# Designing a nanobody against a peptidase S24/S26A/S26B/S26C domain-containing protein

The target is a peptidase S24/S26A/S26B/S26C domain-containing protein from the Bacteroidota/Chlorobiota group.

Target: MEKVNKTRLSGNLKKKETGTTILPLKPDLQKNNADLNNLIRYKPDNSFLIRVSGDSMINAGISSGDIVLVNKSAKAEDGDIIMASVNDNLVIKRLKQCNGSCIMLMPENNDYENIKIHSEDKFEICGVVTTVIKMF

Starting nanobody, numbered sequentially: EVQLLESGGGLVQPGGSLRLSCAASGRESHPALMAWFRQAPGKERELVSEIWMNSVTRYADSVKGRFTISRDNSKNTLYLQMNSLKPEDTAVYYCNARSFDSVSSEHYWGQGTLVTVSS

All structures and binding effects here are computed, not measured.

## 1. Arg27Ser/Ser102Gly

Q: Binder Arg27 has no lasting contact, and Ser102 grazes target Ala74, Lys75, Ala76 and Ile125. Is Arg27Ser/Ser102Gly predicted to bind better or worse than the starting design, our reference?

A: About the same, so the reference stays. Gly102 forms a backbone hydrogen bond with target Ala76, and binder Ser105 meets target Phe123, while binder Glu50 stops packing against target Ser119. These changes may cancel out.

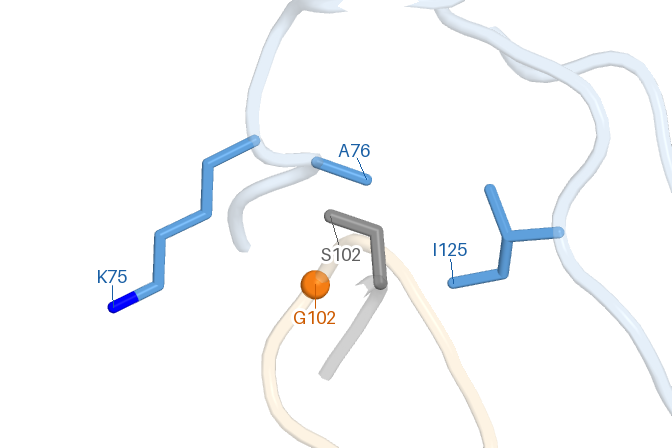
Ser102Gly near target Lys75, Ala76 and Ile125 (blue), with the old binder overlaid on the new pose, old residue gray and new orange. Each close-up shows one of several predicted models, with close polar atoms joined by dashes; the description keeps to bonds found in a majority of the models.

## 2. Ala35Asp/Ser105Arg

Q: Binder Ala35 brushes target Ser119, and Ser105 skims the target's Phe123–Ile125 strand. Does Ala35Asp/Ser105Arg sacrifice binding strength?

A: Yes, predicted strength falls sharply, and no reliable binding position emerges. Burying either new charge could be costly.

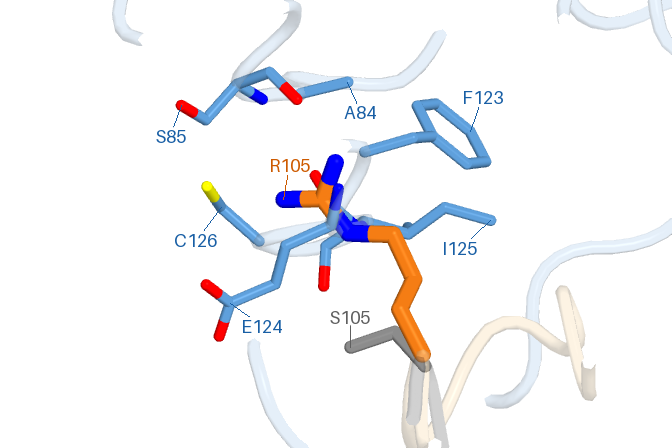
Ser105Arg overlaid on the earlier pose, near target Phe123, Glu124 and Ile125.

## 3. Met53Val/His107Thr

Q: Binder Met53 grazes target Gly100, and His107 lightly touches target Ser119 and Asp121. Which binds more tightly, Met53Val/His107Thr or the reference?

A: The candidate is predicted to, and becomes the reference. Val53 rests against target Gly100, with which binder Asn54 gains a backbone hydrogen bond; Thr107 has no stable contact. Binder Leu33 now meets target His118, while binder Arg98 loses its bond to that residue's backbone. Compact valine may let CDR2 settle closer, though neither swap is tested alone.

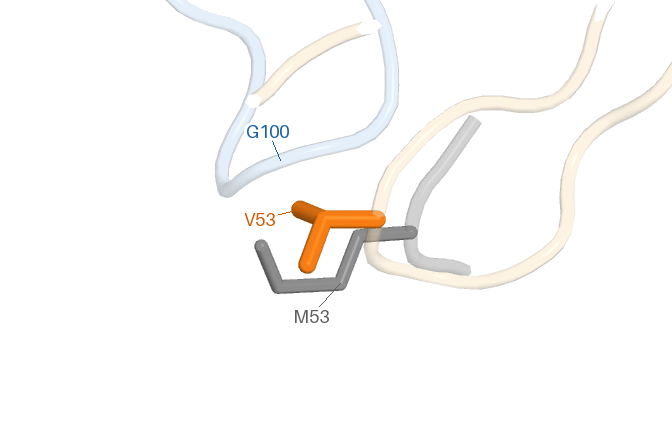
Met53Val beside target Gly100.

## 4. Ala35Thr/Trp52Tyr/Arg58Asp

Q: Binder Ala35 brushes target Ser119, and Trp52 covers target Ser101–Ile103. Binder Arg58 packs and hydrogen-bonds with target His118 and forms a salt bridge with target Glu120. Does Ala35Thr/Trp52Tyr/Arg58Asp bind better or worse?

A: Far worse, by prediction, with no dependable complex. Asp58 would face the acidic target Glu120, probably turning attraction into repulsion.

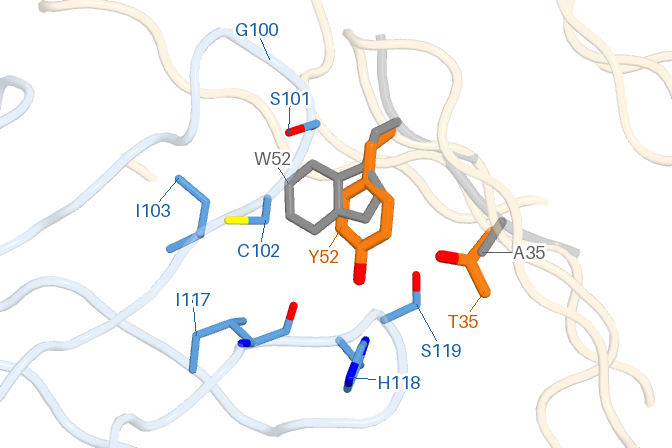
Ala35Thr/Trp52Tyr overlaid on the earlier pose, near target Ser101–Ile103 and Ser119.

## 5. Arg58Asn/Arg98Asp/Ser102Ile

Q: Binder Arg58 holds target His118 and Glu120. In CDR3, Arg98 hydrogen-bonds to the target backbone at Ser119 and Asp121, and Ser102 touches target Lys75. Does Arg58Asn/Arg98Asp/Ser102Ile cost affinity?

A: Yes, the predicted loss is large and the placement uncertain. Removing two positive charges and adding a negative one likely suits this acidic target loop poorly.

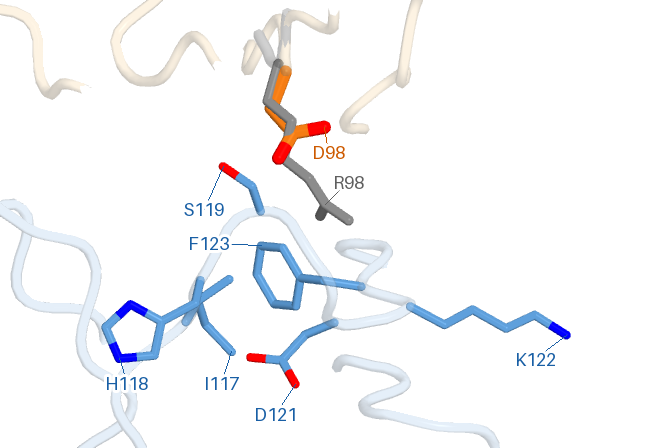
Arg98Asp overlaid on the earlier pose, near target Ser119, Asp121 and Phe123.

## 6. Asn54Gly/Arg98Trp/Ser102Thr

Q: Binder Asn54 contacts target Gly100 and Ser101, Arg98 bonds to target Ser119 and Asp121, and Ser102 meets target Lys75. Which binds more tightly, Asn54Gly/Arg98Trp/Ser102Thr or the reference?

A: The reference, by a wide predicted margin. The candidate finds no convincing fit. Bulky, rigid tryptophan may crowd the target loop, although the other swaps could contribute.

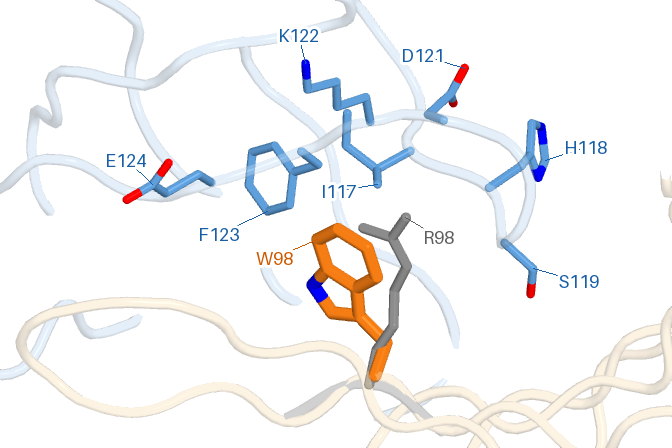
Arg98Trp overlaid on the earlier pose, near target Ser119, Asp121 and Phe123.

## 7. Arg58Lys/Asp101Ala/Ser102Pro

Q: Binder Arg58 engages target His118 and Glu120, binder Asp101 lacks a steady partner, and Ser102 touches target Lys75. Is Arg58Lys/Asp101Ala/Ser102Pro a better or worse binder?

A: Much worse in the model, which cannot place it reliably. Lysine keeps the charge but lacks arginine's flat, hydrogen-bonding tip, which may matter against target His118. Proline could also distort CDR3.

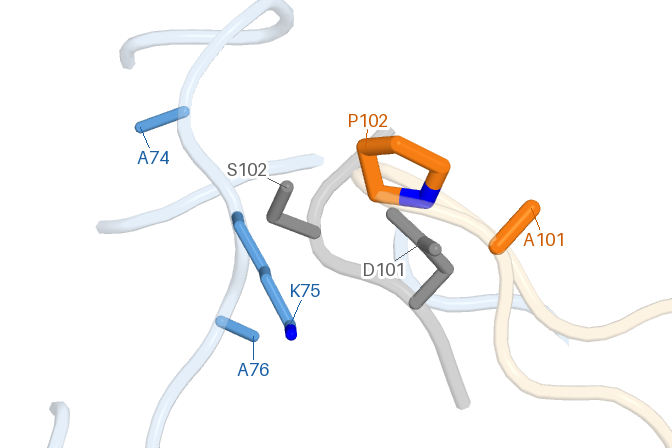
Asp101Ala/Ser102Pro near target Ala74, Lys75 and Ala76.

## 8. Arg58Tyr/Asp101Ser

Q: Binder Arg58 pairs with target His118 and Glu120, whereas binder Asp101 has no lasting contact. Does Arg58Tyr/Asp101Ser give up binding strength?

A: Yes, a great deal of predicted strength, leaving no trustworthy pose. Tyrosine cannot form the salt bridge, a plausible cause.

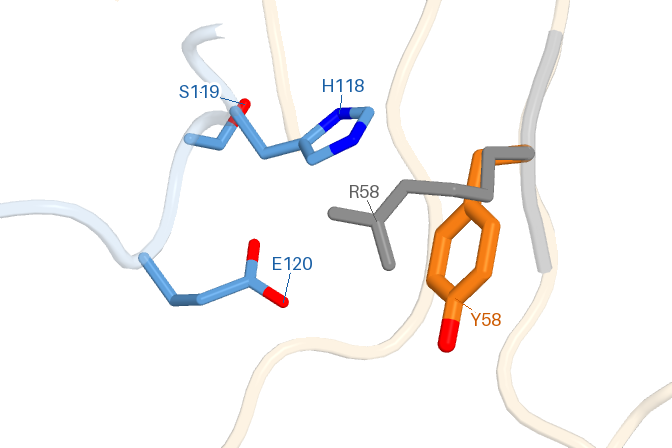
Arg58Tyr overlaid on the earlier pose, near target His118, Ser119 and Glu120.

## 9. Asn96Gly/Asp101Leu

Q: Binder Asn96 only grazes target Ser119, and binder Asp101 has no regular partner. Which holds the target more tightly, Asn96Gly/Asp101Leu or the reference?

A: The reference is predicted to, by far; the candidate's position is unresolved. The contacts do not explain this. Either residue might help shape CDR3.

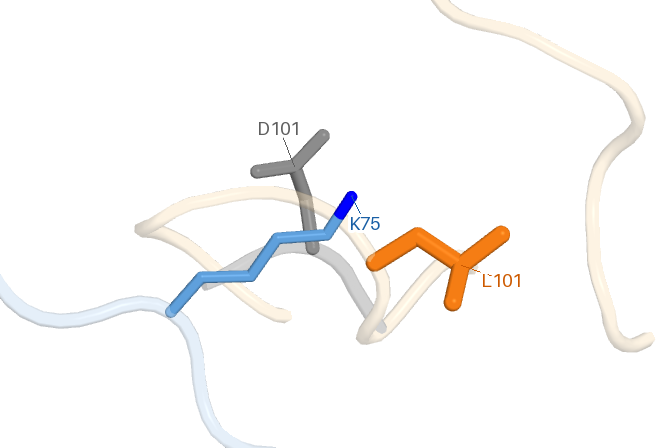
Asp101Leu near target Lys75.

## 10. Leu33Thr/Arg98Tyr

Q: In CDR1, Leu33 lies against target His118 and Ser119, while binder Arg98 bonds to the same loop's backbone. Does Leu33Thr/Arg98Tyr bind better or worse?

A: Worse; predicted binding drops steeply, without a credible pose. Smaller threonine may lose leucine's packing, and tyrosine, like tryptophan, may be too large a ring for position 98.

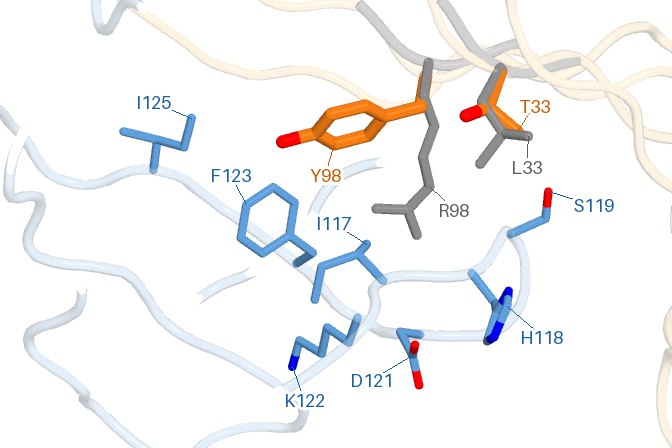
Leu33Thr/Arg98Tyr overlaid on the earlier pose, near target His118, Ser119 and Asp121.

## 11. Asn54Leu/Arg58Lys

Q: In CDR2, Asn54 contacts target Gly100 and Ser101, and Arg58 holds target His118 and Glu120. Does Asn54Leu/Arg58Lys sacrifice affinity?

A: Yes, computed affinity falls heavily, and no dependable arrangement appears. Lysine again accompanies a loss, suggesting that charge alone is insufficient at position 58, though Leu54 may share the blame.

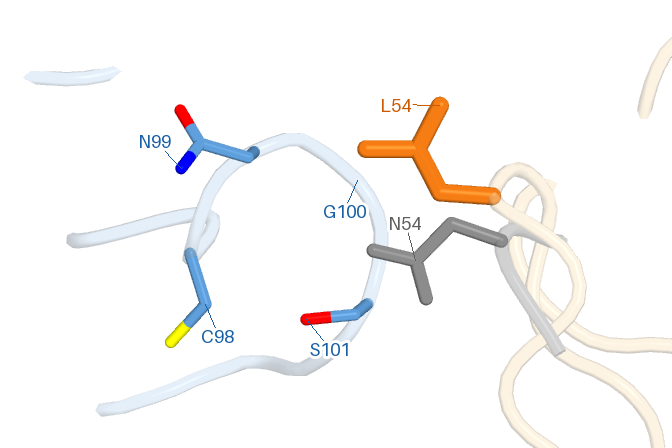
Asn54Leu near target Asn99, Gly100 and Ser101.

## 12. Trp52Phe/Val56Glu

Q: In CDR2, Trp52 covers target Ser101, Cys102 and Ile103, and Val56 touches target Ser101. Which binds more tightly, Trp52Phe/Val56Glu or the reference?

A: The prediction favors the candidate, which becomes the reference. Phe52 sits against target Cys102, Lys116 and His118, and Glu56 forms a salt bridge with target Lys116. Binder Val53 moves from target Gly100 to Ser101, and binder Asn54 releases target Gly100. The charge pair and smaller ring may outweigh those losses.

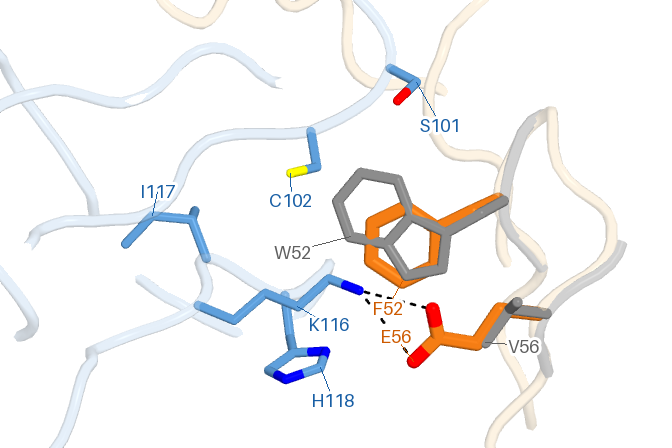
Trp52Phe/Val56Glu near target Cys102, Lys116 and His118, with the old binder overlaid on the new pose.

## 13. Glu50Arg/Val53Ile/Phe100Tyr

Q: Binder Glu50 hydrogen-bonds to target His118 and Ser119, close to target Glu120. Binder Val53 touches target Ser101, and Phe100 meets target Cys102 and Ile103. Does Glu50Arg/Val53Ile/Phe100Tyr bind better or worse?

A: Far worse, as modelled, with no reliable placement. Arginine might seem to suit target Glu120, but it probably disrupts Glu50's hydrogen bonds. Tyrosine's hydroxyl could also sit poorly against a nonpolar surface.

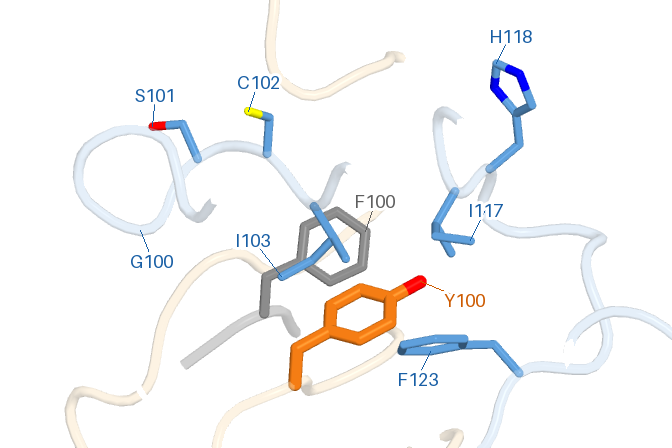
Phe100Tyr near target Cys102, Ile103 and Phe123.

## 14. Glu56Asp/Ser105Phe

Q: Binder Glu56 pairs with target Lys116, and Ser105 rests on target Phe123. Does Glu56Asp/Ser105Phe cost binding strength?

A: No, predicted strength is about the same, and the reference stays. Asp56 keeps the salt bridge, Phe105 contacts target Ile103 and Phe123, and binder Arg98 regains its bond to the backbone of target His118. Added contacts need not bring a gain.

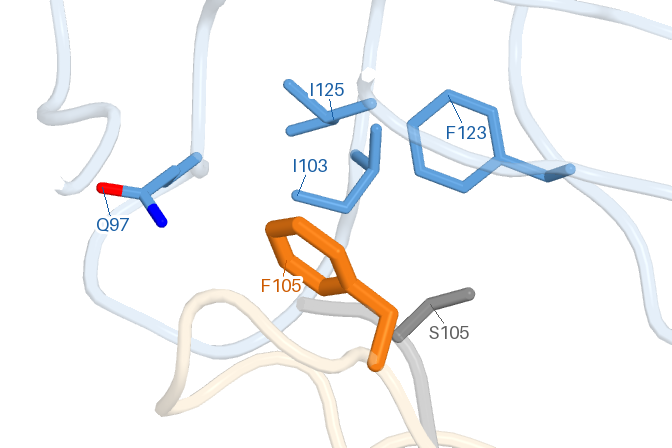
Ser105Phe near target Ile103, Phe123 and Ile125.

## 15. Asn54Gly/Arg98His/Glu106Gln

Q: Binder Asn54 and Glu106 have no stable contacts here, and Arg98 bonds to the backbone of target Asp121. Which binds more tightly, Asn54Gly/Arg98His/Glu106Gln or the reference?

A: The candidate is expected to, and becomes the reference. The pose shifts: Gly54 makes a backbone hydrogen bond with target Gly100, and His98 only brushes the target. Gln106 lies against target Glu124 and Ile125, bonding to the latter's backbone. Binder Phe52 leaves target Lys116 and His118 for target Ser101 and Ile103, and binder Leu33 also reaches Ile103. Removing a negative charge near target Glu124 may let CDR3 approach, but no swap can be credited alone.

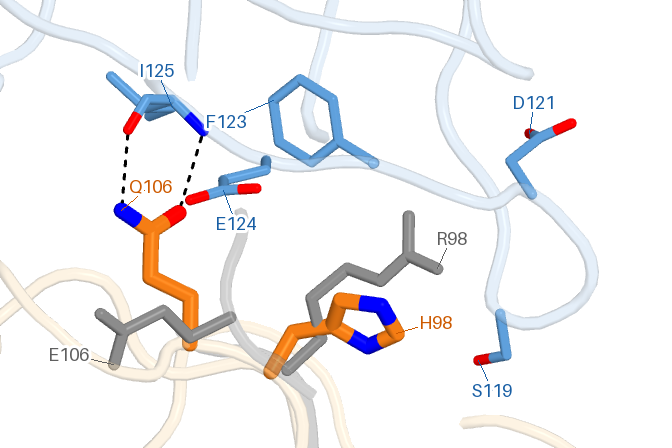
Arg98His/Glu106Gln near target Asp121, Glu124 and Ile125, with the old binder overlaid on the new pose.

## 16. Phe52Leu/Phe100Ser/Asp101Glu

Q: Binder Phe52 covers target Ser101–Ile103, Phe100 nestles against target Ile103, Phe123 and Ile125, and binder Asp101 grazes target Lys75. Does Phe52Leu/Phe100Ser/Asp101Glu bind better or worse?

A: Predicted binding is much worse, and the complex is uncertain. Losing both aromatic rings likely removes much of the hydrophobic packing around target Ile103.

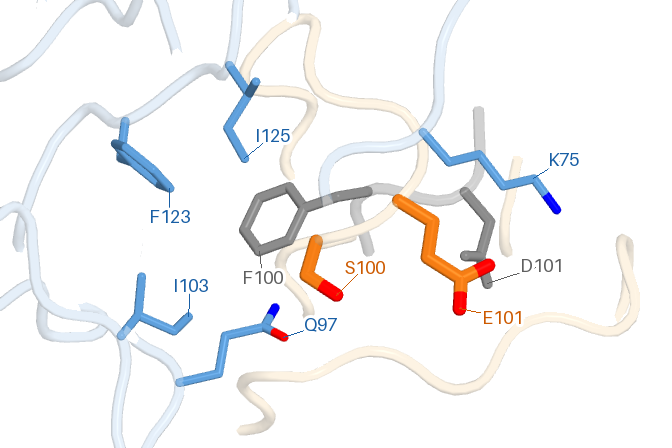
Phe100Ser/Asp101Glu overlaid on the earlier pose, near target Lys75, Ile103, Phe123 and Ile125.

## What this target wants from a binder

Candidate 15 is the best overall, with a confidently modelled interface and far better predicted binding than the start. It carries Trp52Phe/Met53Val/Asn54Gly/Val56Glu/Arg98His/Glu106Gln/His107Thr.

Final nanobody: EVQLLESGGGLVQPGGSLRLSCAASGRESHPALMAWFRQAPGKERELVSEIFVGSETRYADSVKGRFTISRDNSKNTLYLQMNSLKPEDTAVYYCNAHSFDSVSSQTYWGQGTLVTVSS

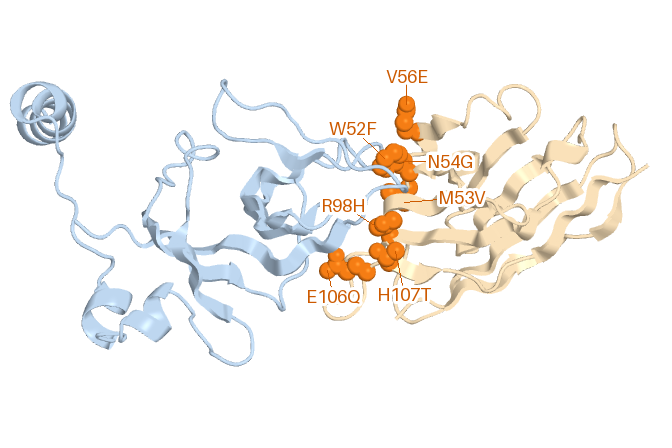
The final complex, with the target pale blue, the binder pale orange and side chains changed from the start as orange spheres.

At the target's His118–Glu120 loop, the predictions favor binder Arg58 for its salt bridge and Glu50 for its hydrogen bonds, supported by nonpolar Leu33, Phe37 and Leu47. Around target Ile103, they favor aromatic rings at binder positions 52 and 100. Small binder Val53 and Gly54 make backbone bonds with target Gly100, and neutral Gln106 suits target Glu124 and Ile125. Either acidic residue appears acceptable at binder position 56, although the final Glu56 rests on target Ser101 rather than pairing with Lys116.

The predictions disfavor every candidate that replaces binder Arg58, even with lysine. They also disfavor those that reverse Glu50's charge, shrink Leu33, remove both aromatic rings, add charges at 35 and 105, or put aspartate, tryptophan or tyrosine at 98, where histidine is accepted. Because the swaps come in groups, each single-position lesson remains an inference.